# Shaping a minibinder against a virion structural protein

How can a small helical protein hold on to a sheet that mixes greasy side chains with charged ones? It has to cover the nonpolar patches while giving each polar group it buries a partner to replace the lost water. The site here lies on the strands and loops of a virion structural protein, and the binder has 75 residues. All structures and binding outcomes below are computed predictions, and none comes from an experiment.

Target: MPCDNQVGVKNIMLTFRDCDTDEVYGPISHELSSDTQPQYRTCGYENEPLPGGYVRRSVSNEQIELTIVRNLGIPLSLYQGCASIDIQIEHFNGLVYSAVDGTGTGAETSDGHEVTMTLIYREIDELLPAGTLDTTVSLAA

Starting binder: SISLRFLLKFYYTQLRYYGKMSKKELEKNVDNIVKFFKENVEKDTPYTAEEVREMLYEAYEKGPEYLLELIQKLN

Co-folded model of the target and the binder:
């Protein structure tokens, strides 16, 4: 198995901006649900065949899917698509994923404690560990 | 624990994506980041909240590439 890095999550930070009120919650740290990891998907689209010969075409620019322990000080609706969401995730190997102004949906678990979010971003920055960074890191800018 | 470097990388992405915020948006964003710093980071670094605020405003004026240089100098 070609897996040289542990992909465990060290830190998750979210900021929510309520789309209706412009009220800002965060940045606030969050914890992953036990035994889960974030999933990262880059540029693409998906076709979903539907009954009756129709096809739904979904356009995904970049996506982060994760299941987190909900912060009860933040209205549930903000996890479920009523907010613009900025996110940063740091892994124990030093890898950082950062994205701003995303839209998400979420589902509660049966106990109302955890939320599975799918966050859609125009661009997700992958920031390399400090030992691999050099003066050329700003190539995308 | 959350480092100053982690927090500044978050701000870097905001600067890159949002570009020039209005003055009101900038002040609000900086206030929120400084609040997070005070609550979660300040006790573990040699920097004060006021120094961090200055870093954030300087990065806004000089651009995200300046911020990357600053982050590298932090260690």
């Amino acid at each position: 198995m070609p897996c040289d890095n542990q992909v465990g999550v060290k830190n998750i930070m979210l900021t929510f901006r309520d789309c209706d009120t412009d009220e800002v919650y965060g940045p606030i740290s969050h914890e992953l649900s036990s035994d889960t990891q974030p999933q990262y998907r880059t540029c693409g689209y998906e076709n979903e065949p539907l009954p009756g010969g129709y096809v739904r075409r979904s356009v995904s620019n970049e996506q982060i899917e994760l299941t987190i322990v909900r912060n009860l000080g933040i209205p549930l609706s903000l996890y479920q698509g009523c907010a613009s969401i900025d996110i940063q995730i740091e892994h124990f190997n030093g890898l950082v994923y950062s994205a701003v102004d995303g839209t998400g949906t979420g589902a509660e678990t049966s106990d109302g404690h955890e939320v599975t979010m799918t966050l859609i971003y125009r661009e997700i920055d992958e920031l390399l560990p400090a030992g691999t960074l050099d003066t050329t890191v700003s190539l995308a800018a | 624990s959350i480092s100053l470097r982690f927090l500044l990388k978050f701000y870097y992405t905001q600067l890159r994506y949002y570009g020039k915020m209005s003055k009101k948006e900038l002040e609000k964003n900086v206030d929120n980041i400084v609040k997070f710093f005070k609550e979660n980071v300040e006790k573990d670094t040699p920097y004060t909240a006021e120094e961090v605020r200055e870093m954030l405003y300087e990065a806004y004026e000089k651009g995200p590439e300046y911020l990357l240089e600053l982050i590298q100098k932090l260690n």

At the start, the binder's first helix makes most of the contacts. Its Phe6 and Phe10 lie against target Met13 and Gln88, while its Arg16 pairs with target Glu123 and Asp125. Each mutant is compared with the reference, the best design so far.

## 1. L68A

What does trimming binder Leu68, in helix 4, to alanine do?

Result: The modelled interaction is essentially unchanged, and the reference stays. Leu68 has no steady target contact to lose, and alanine only grazes target Pro51.

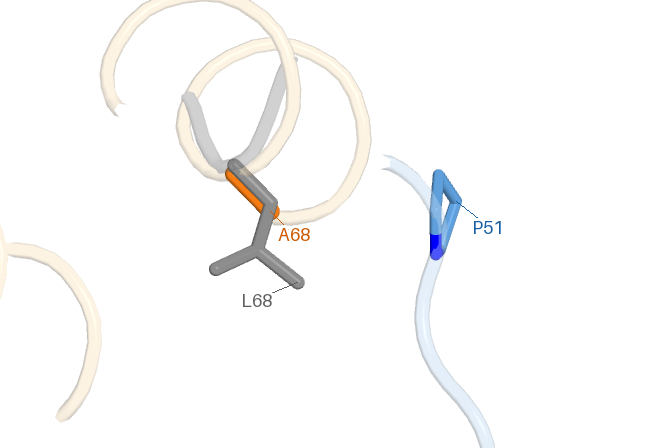
L68A beside target Pro51, with the old binder laid onto the new pose and, as in all close-ups, the old side chain gray, the new one orange and target residues blue. Throughout, dashed lines are the polar contacts of just the one model drawn; only those that persist from model to model count as bonds in the text.

## 2. Y17R

What if Tyr17, in helix 1, becomes arginine?

Result: The modelled interaction gets stronger, and this mutant becomes the reference. Tyrosine rests on target Val100 and Asp101. Arginine keeps the Val100 contact and forms salt bridges with target Glu123 and Asp125. A long, positively tipped side chain probably suits this spot, where a nonpolar residue borders an acidic patch.

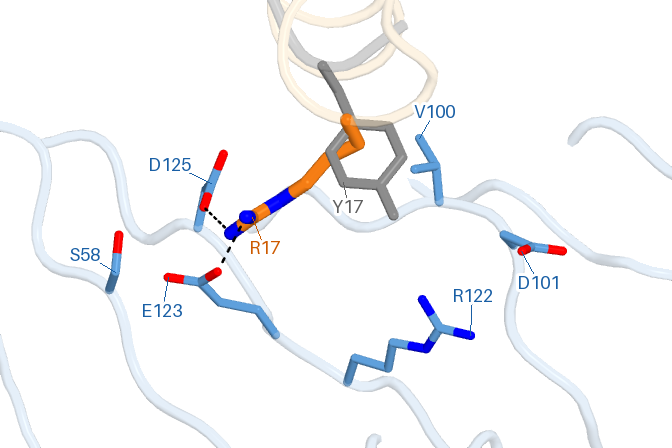
Y17R with target Val100, Asp101, Glu123 and Asp125.

## 3. K9L and E42A

How does the binder fare with leucine for Lys9 in helix 1 and alanine for Glu42 in a loop?

Result: The pair is computed to be favorable, and both changes are carried forward. Lysine lies against target Leu127, whereas leucine packs against target Tyr54. Position 42 makes no steady contact in either form. Better nonpolar packing at position 9 is a plausible cause, though neither change is tested alone.

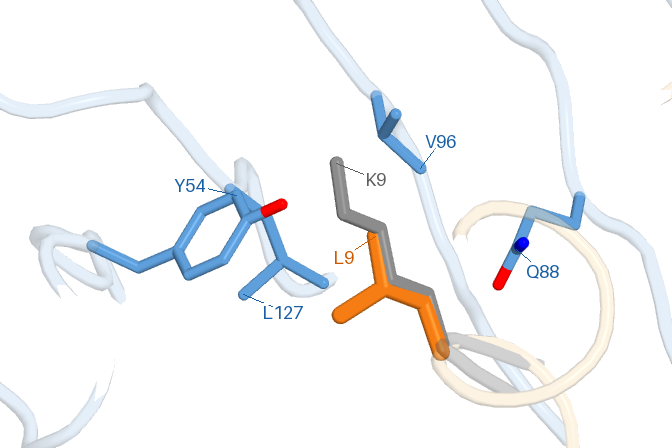
K9L with target Tyr54, Val96 and Leu127.

## 4. L9F and Y12W

Suppose helix 1 takes two larger side chains, phenylalanine at 9 and tryptophan at 12?

Result: The modelled interaction weakens, so the reference stands. Position 9 shifts from target Tyr54 to Leu127. Tryptophan lies against target Asp125 but gives up the hydrogen bond that Tyr12 makes to target Arg56. Either lost contact could matter.

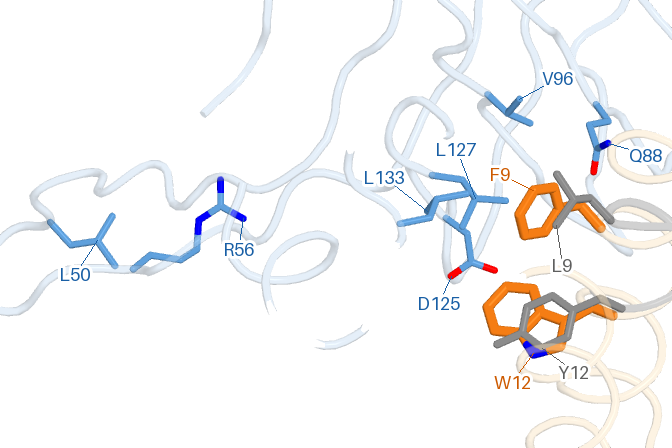
L9F and Y12W with target Arg56, Asp125 and Leu127.

## 5. Q72K

Does it matter whether position 72, in helix 4, is glutamine or lysine?

Result: The change is computed to be neutral and is not kept. Both side chains rest on target Gly52, and the added charge finds no salt-bridge partner.

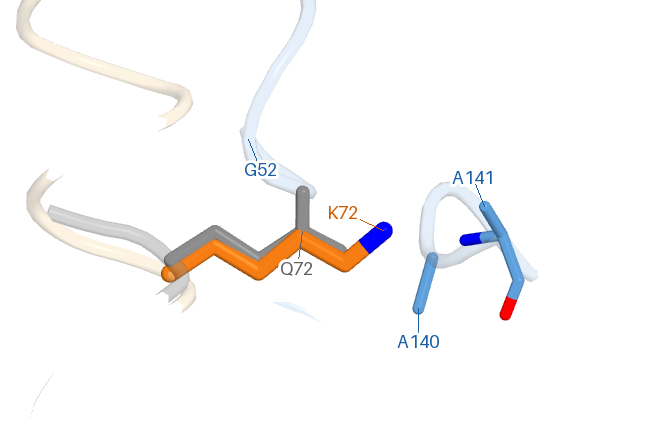
Q72K beside target Gly52.

## 6. L9F and R17Y

What happens when phenylalanine at 9 is combined with a return to tyrosine at 17?

Result: This combination is computed to be unfavorable and is dropped. Phe9 touches both target Tyr54 and Leu127, but Tyr17 goes back to target Val100 and Asp101, forfeiting the salt bridges to Glu123 and Asp125. Given mutant 2, losing arginine may be enough to explain the result, which leaves the effect of Phe9 uncertain.

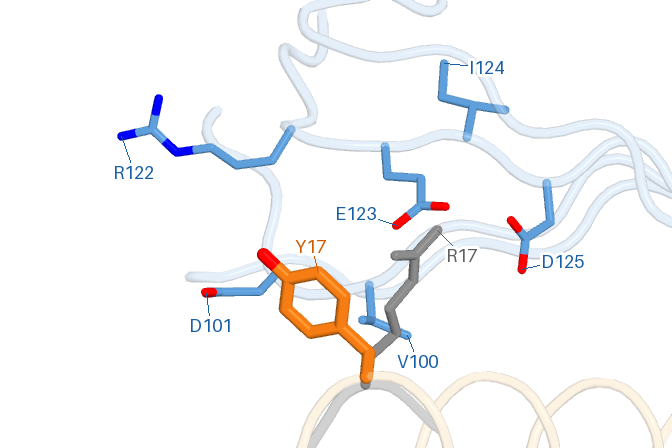
R17Y with target Val100, Asp101, Glu123 and Asp125.

## 7. F6L and Q72N

What follows from shortening Phe6 in helix 1 to leucine and Gln72 to asparagine?

Result: The modelled interaction gets much weaker, and neither change is kept. Leucine retains target Asn11, Gln88 and Glu90 and adds Val96, but loses Met13. Binder Phe10 also loses its backbone hydrogen bond with target Gln88, and Asn72 lets go of target Gly52. The damage cannot be assigned to one change.

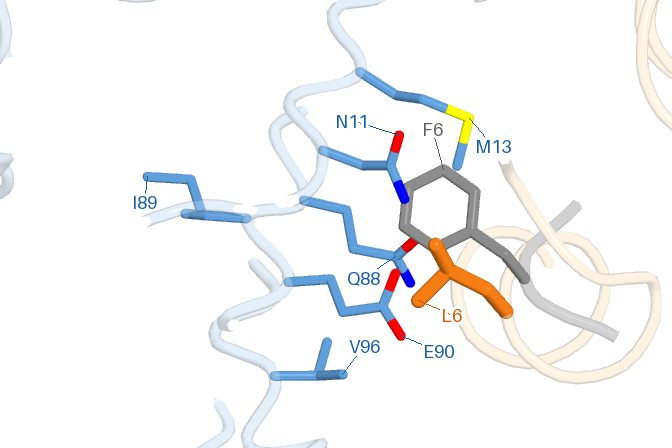
F6L with target Asn11, Met13, Gln88, Glu90 and Val96.

## 8. F6G

And if position 6 has no side chain at all?

Result: Glycine is computed to be unfavorable, so Phe6 stays. The backbone hydrogen bond with target Gln88 survives, but the ring's packing on Asn11, Met13, Gln88 and Glu90 disappears. Glycine also tends to destabilize helices. The ring probably matters, yet this setback is smaller than that of mutant 7, so lost bulk at position 6 cannot explain both on its own.

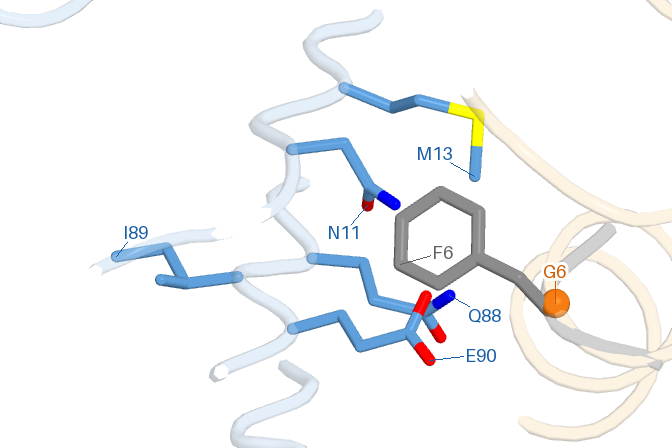
F6G with target Asn11, Met13, Gln88 and Glu90.

## 9. N32K

How does lysine do in place of Asn32, in helix 2?

Result: The modelled interaction becomes far weaker, and the reference is retained. Asparagine lightly touches target Val24, Gly26 and Pro27, while lysine packs only on Val24. Binder Tyr18 also stops packing on target Asp86. These modest shifts do not explain so large an effect.

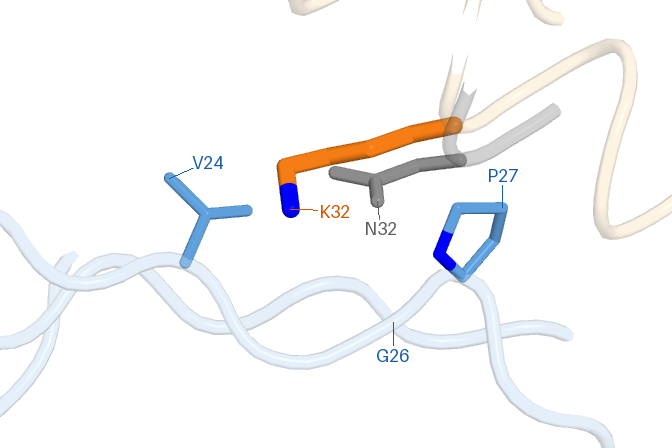
N32K with target Val24, Gly26 and Pro27.

## 10. L9D

What does aspartate do at position 9?

Result: It is computed to be highly unfavorable, and Leu9 remains. Aspartate loses target Tyr54 and sits against Leu127. A short side chain holds its charge close to these nonpolar neighbours, probably shedding water without gaining a partner. The original lysine can reach farther toward solvent.

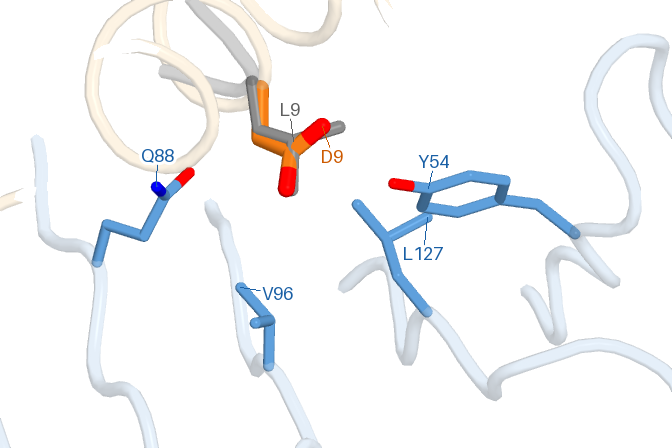
L9D with target Tyr54, Val96 and Leu127.

## 11. I2Y

What if Ile2, in the binder's N-terminal loop, becomes tyrosine?

Result: The modelled interaction strengthens, giving a new reference. Isoleucine only brushes target Asn11 and Ser29. Tyrosine packs against both, adds Ile12 and forms a hydrogen bond to the Ile12 backbone. A broad ring with a polar tip seems well matched to this partly polar surface.

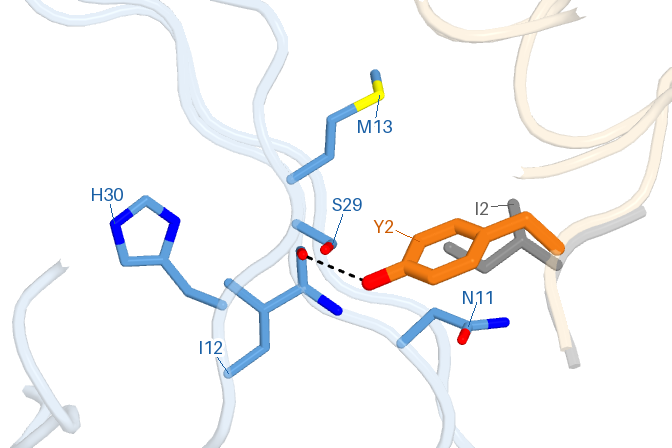
I2Y with target Asn11, Ile12 and Ser29.

## 12. E27K

What comes of reversing the charge at binder Glu27, in helix 2?

Result: The modelled interaction holds level, and the change is set aside. Neither glutamate nor lysine makes steady contact with the target, which likely explains the indifference.

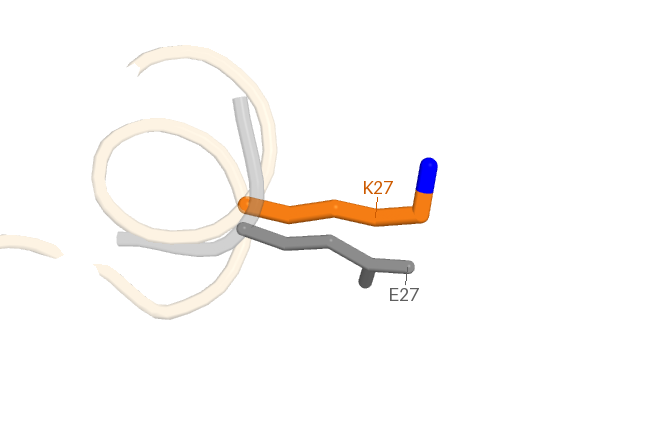
E27K, with no target residue close enough to be drawn.

## 13. F10E

How does glutamate compare with Phe10, in the middle of helix 1?

Result: The modelled interaction gets weaker, so phenylalanine stays. Glutamate still touches target Met13 and Gln88 and gains a hydrogen bond to Ser98. However, it puts a negative charge beside target Asp86, where the ring used to pack. Repulsion and reduced nonpolar cover probably outweigh the new bond.

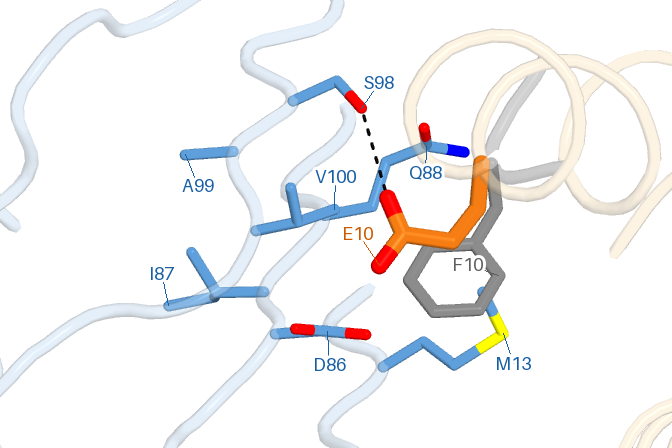
F10E with target Met13, Asp86, Gln88 and Ser98.

## 14. T13A

What is the effect of replacing Thr13, in helix 1, with alanine?

Result: The computed effect is negligible, and the reference is unchanged. Threonine packs against target Ser98 and hydrogen-bonds to it, while alanine barely reaches Ser98 and Val100. Binder Arg17 meanwhile gains a salt bridge to target Asp101. Either the lost bond is worth little or the new pairing offsets it.

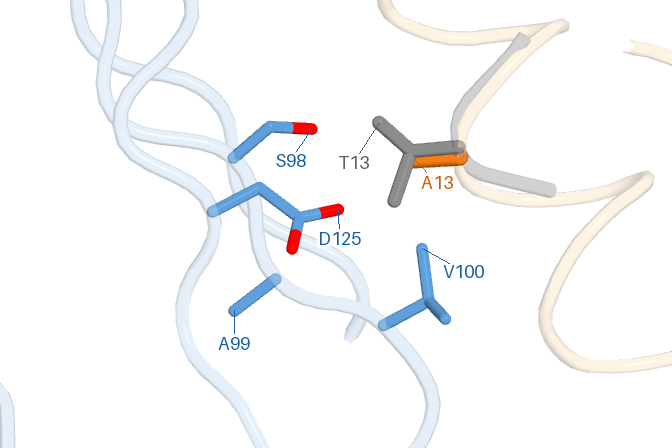
T13A with target Ser98 and Val100.

## 15. I33K and F36H

How does helix 2 respond to lysine at 33 and histidine at 36?

Result: Together they are computed to be strongly unfavorable, and both are discarded. Lys33 packs on target Pro27, which isoleucine only grazes. His36 keeps target Met13 and Pro27 and hydrogen-bonds to the Pro27 backbone, but loses the contacts of Phe36 with Ile28 and Ser29. The smaller, more polar ring may cover this patch less well, although lysine could share the blame.

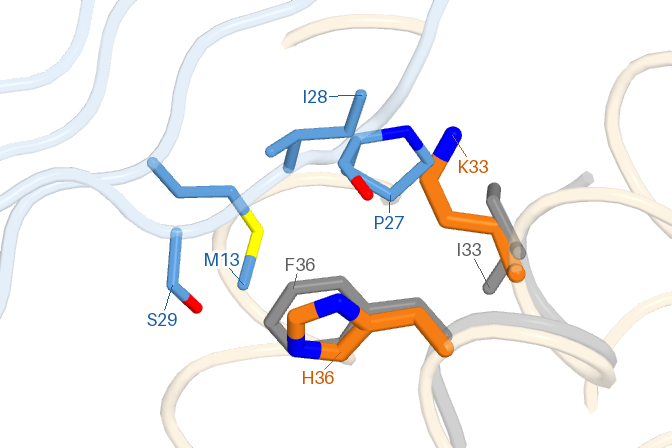
I33K and F36H with target Met13, Pro27, Ile28 and Ser29.

## 16. N29M and I33H

What about methionine at 29 and histidine at 33, both in helix 2?

Result: The modelled interaction is stronger, and the reference takes on both changes. Met29 just reaches target Arg17, where asparagine has no steady contact, and His33 settles onto target Pro27. Elsewhere, binder Phe6 gains target Ile89 and Val96, and Phe10 gains Thr15, while Leu9 loses contact with Leu127. The binder may be seated better overall. Lysine also reaches Pro27 in mutant 15, so that contact alone guarantees nothing.

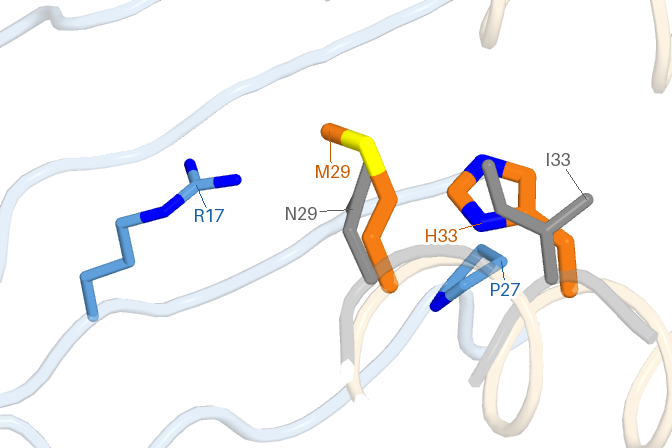
N29M and I33H with target Arg17 and Pro27.

## 17. F10L and E69W

What happens with leucine at 10 and tryptophan at 69, in helix 4?

Result: The modelled interaction is much weaker, and the reference holds. Before the changes, Phe10 spans target Met13, Thr15, Pro27, Asp86, Ile87 and Gln88, and Glu69 rests on target Pro51. The mutant cannot be placed reliably on the target, so there are no new contacts to show which change is responsible.

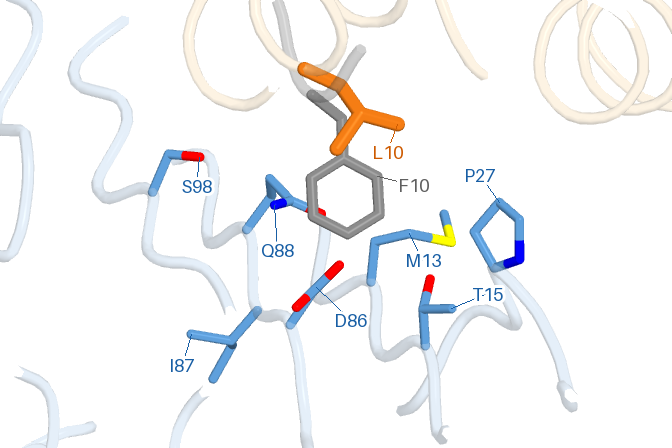
F10L with target Met13, Asp86 and Gln88, in an uncertain pose.

## 18. F10M and K28E

How do methionine at 10 and glutamate at 28, in helix 2, perform together?

Result: They are computed to be unfavorable and are not adopted. Methionine keeps target Met13 and Gln88 but loses Thr15, Pro27, Asp86 and Ile87, and binder Phe6 slips off target Ile89 and Val96. Glu28 packs on target Val24, replacing lysine's faint contacts with Glu23 and Val24. A flexible chain seems to fill position 10 less well than a ring, though the charge reversal may contribute.

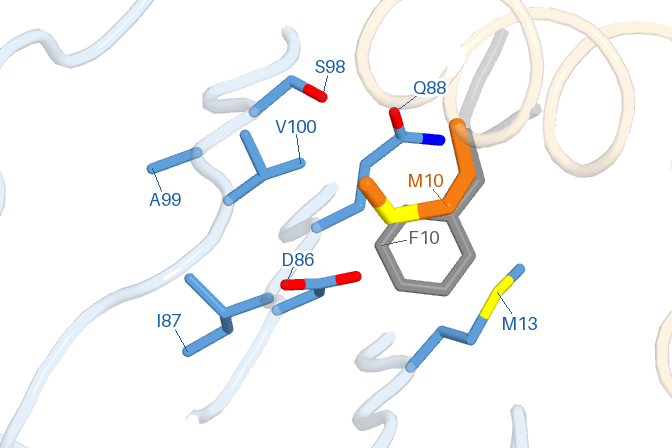
F10M with target Met13, Asp86, Ile87 and Gln88.

## What does this target want from a binder?

The best design is mutant 16, which carries I2Y, K9L, Y17R, N29M, I33H and E42A. Its modelled interaction is much stronger than that of the starting binder, and its interface is predicted with confidence.

Final binder: SYSLRFLLLFYYTQLRRYGKMSKKELEKMVDNHVKFFKENVAKDTPYTAEEVREMLYEAYEKGPEYLLELIQKLN

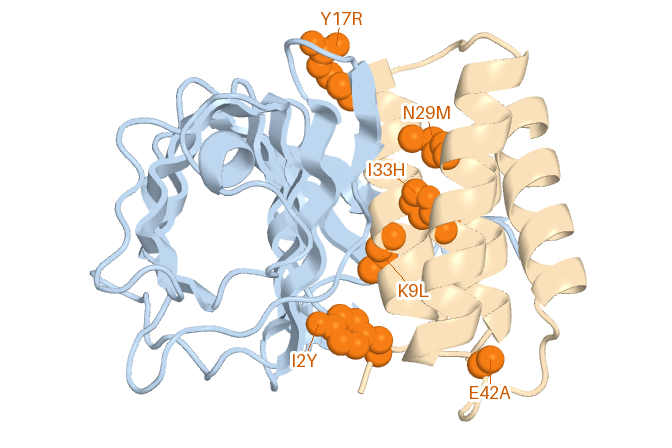
The final complex, with the target pale blue, the binder pale orange and the side chains that differ from the start as orange spheres.

The predictions favor an aromatic core, with binder Phe6, Phe10 and Phe36 gathered around target Met13. Every mutant that replaces one of these rings fares worse, though only positions 6 and 10 are changed alone. Beside the core, they favor tyrosine at position 2, which both packs and hydrogen-bonds to the target backbone, and leucine at 9 against target Tyr54.

At the acidic edge they favor arginine at 17. In the final model it pairs with target Asp101, while binder Arg16 takes Glu123 and Asp125. Binder Gln14 and Tyr18 hydrogen-bond to target Asp86, and Tyr12 to target Arg56, although none of these three is tested alone. In helix 2, the models favor Met29 and His33 as a pair, with Asn32 retained and now bonded to the backbone of target Gly26.

Positions 13, 27, 68 and 72 tolerate the single changes tried. The predictions argue against acidic side chains at 9 or 10, lysine at 32, and giving up a core ring for a new hydrogen bond.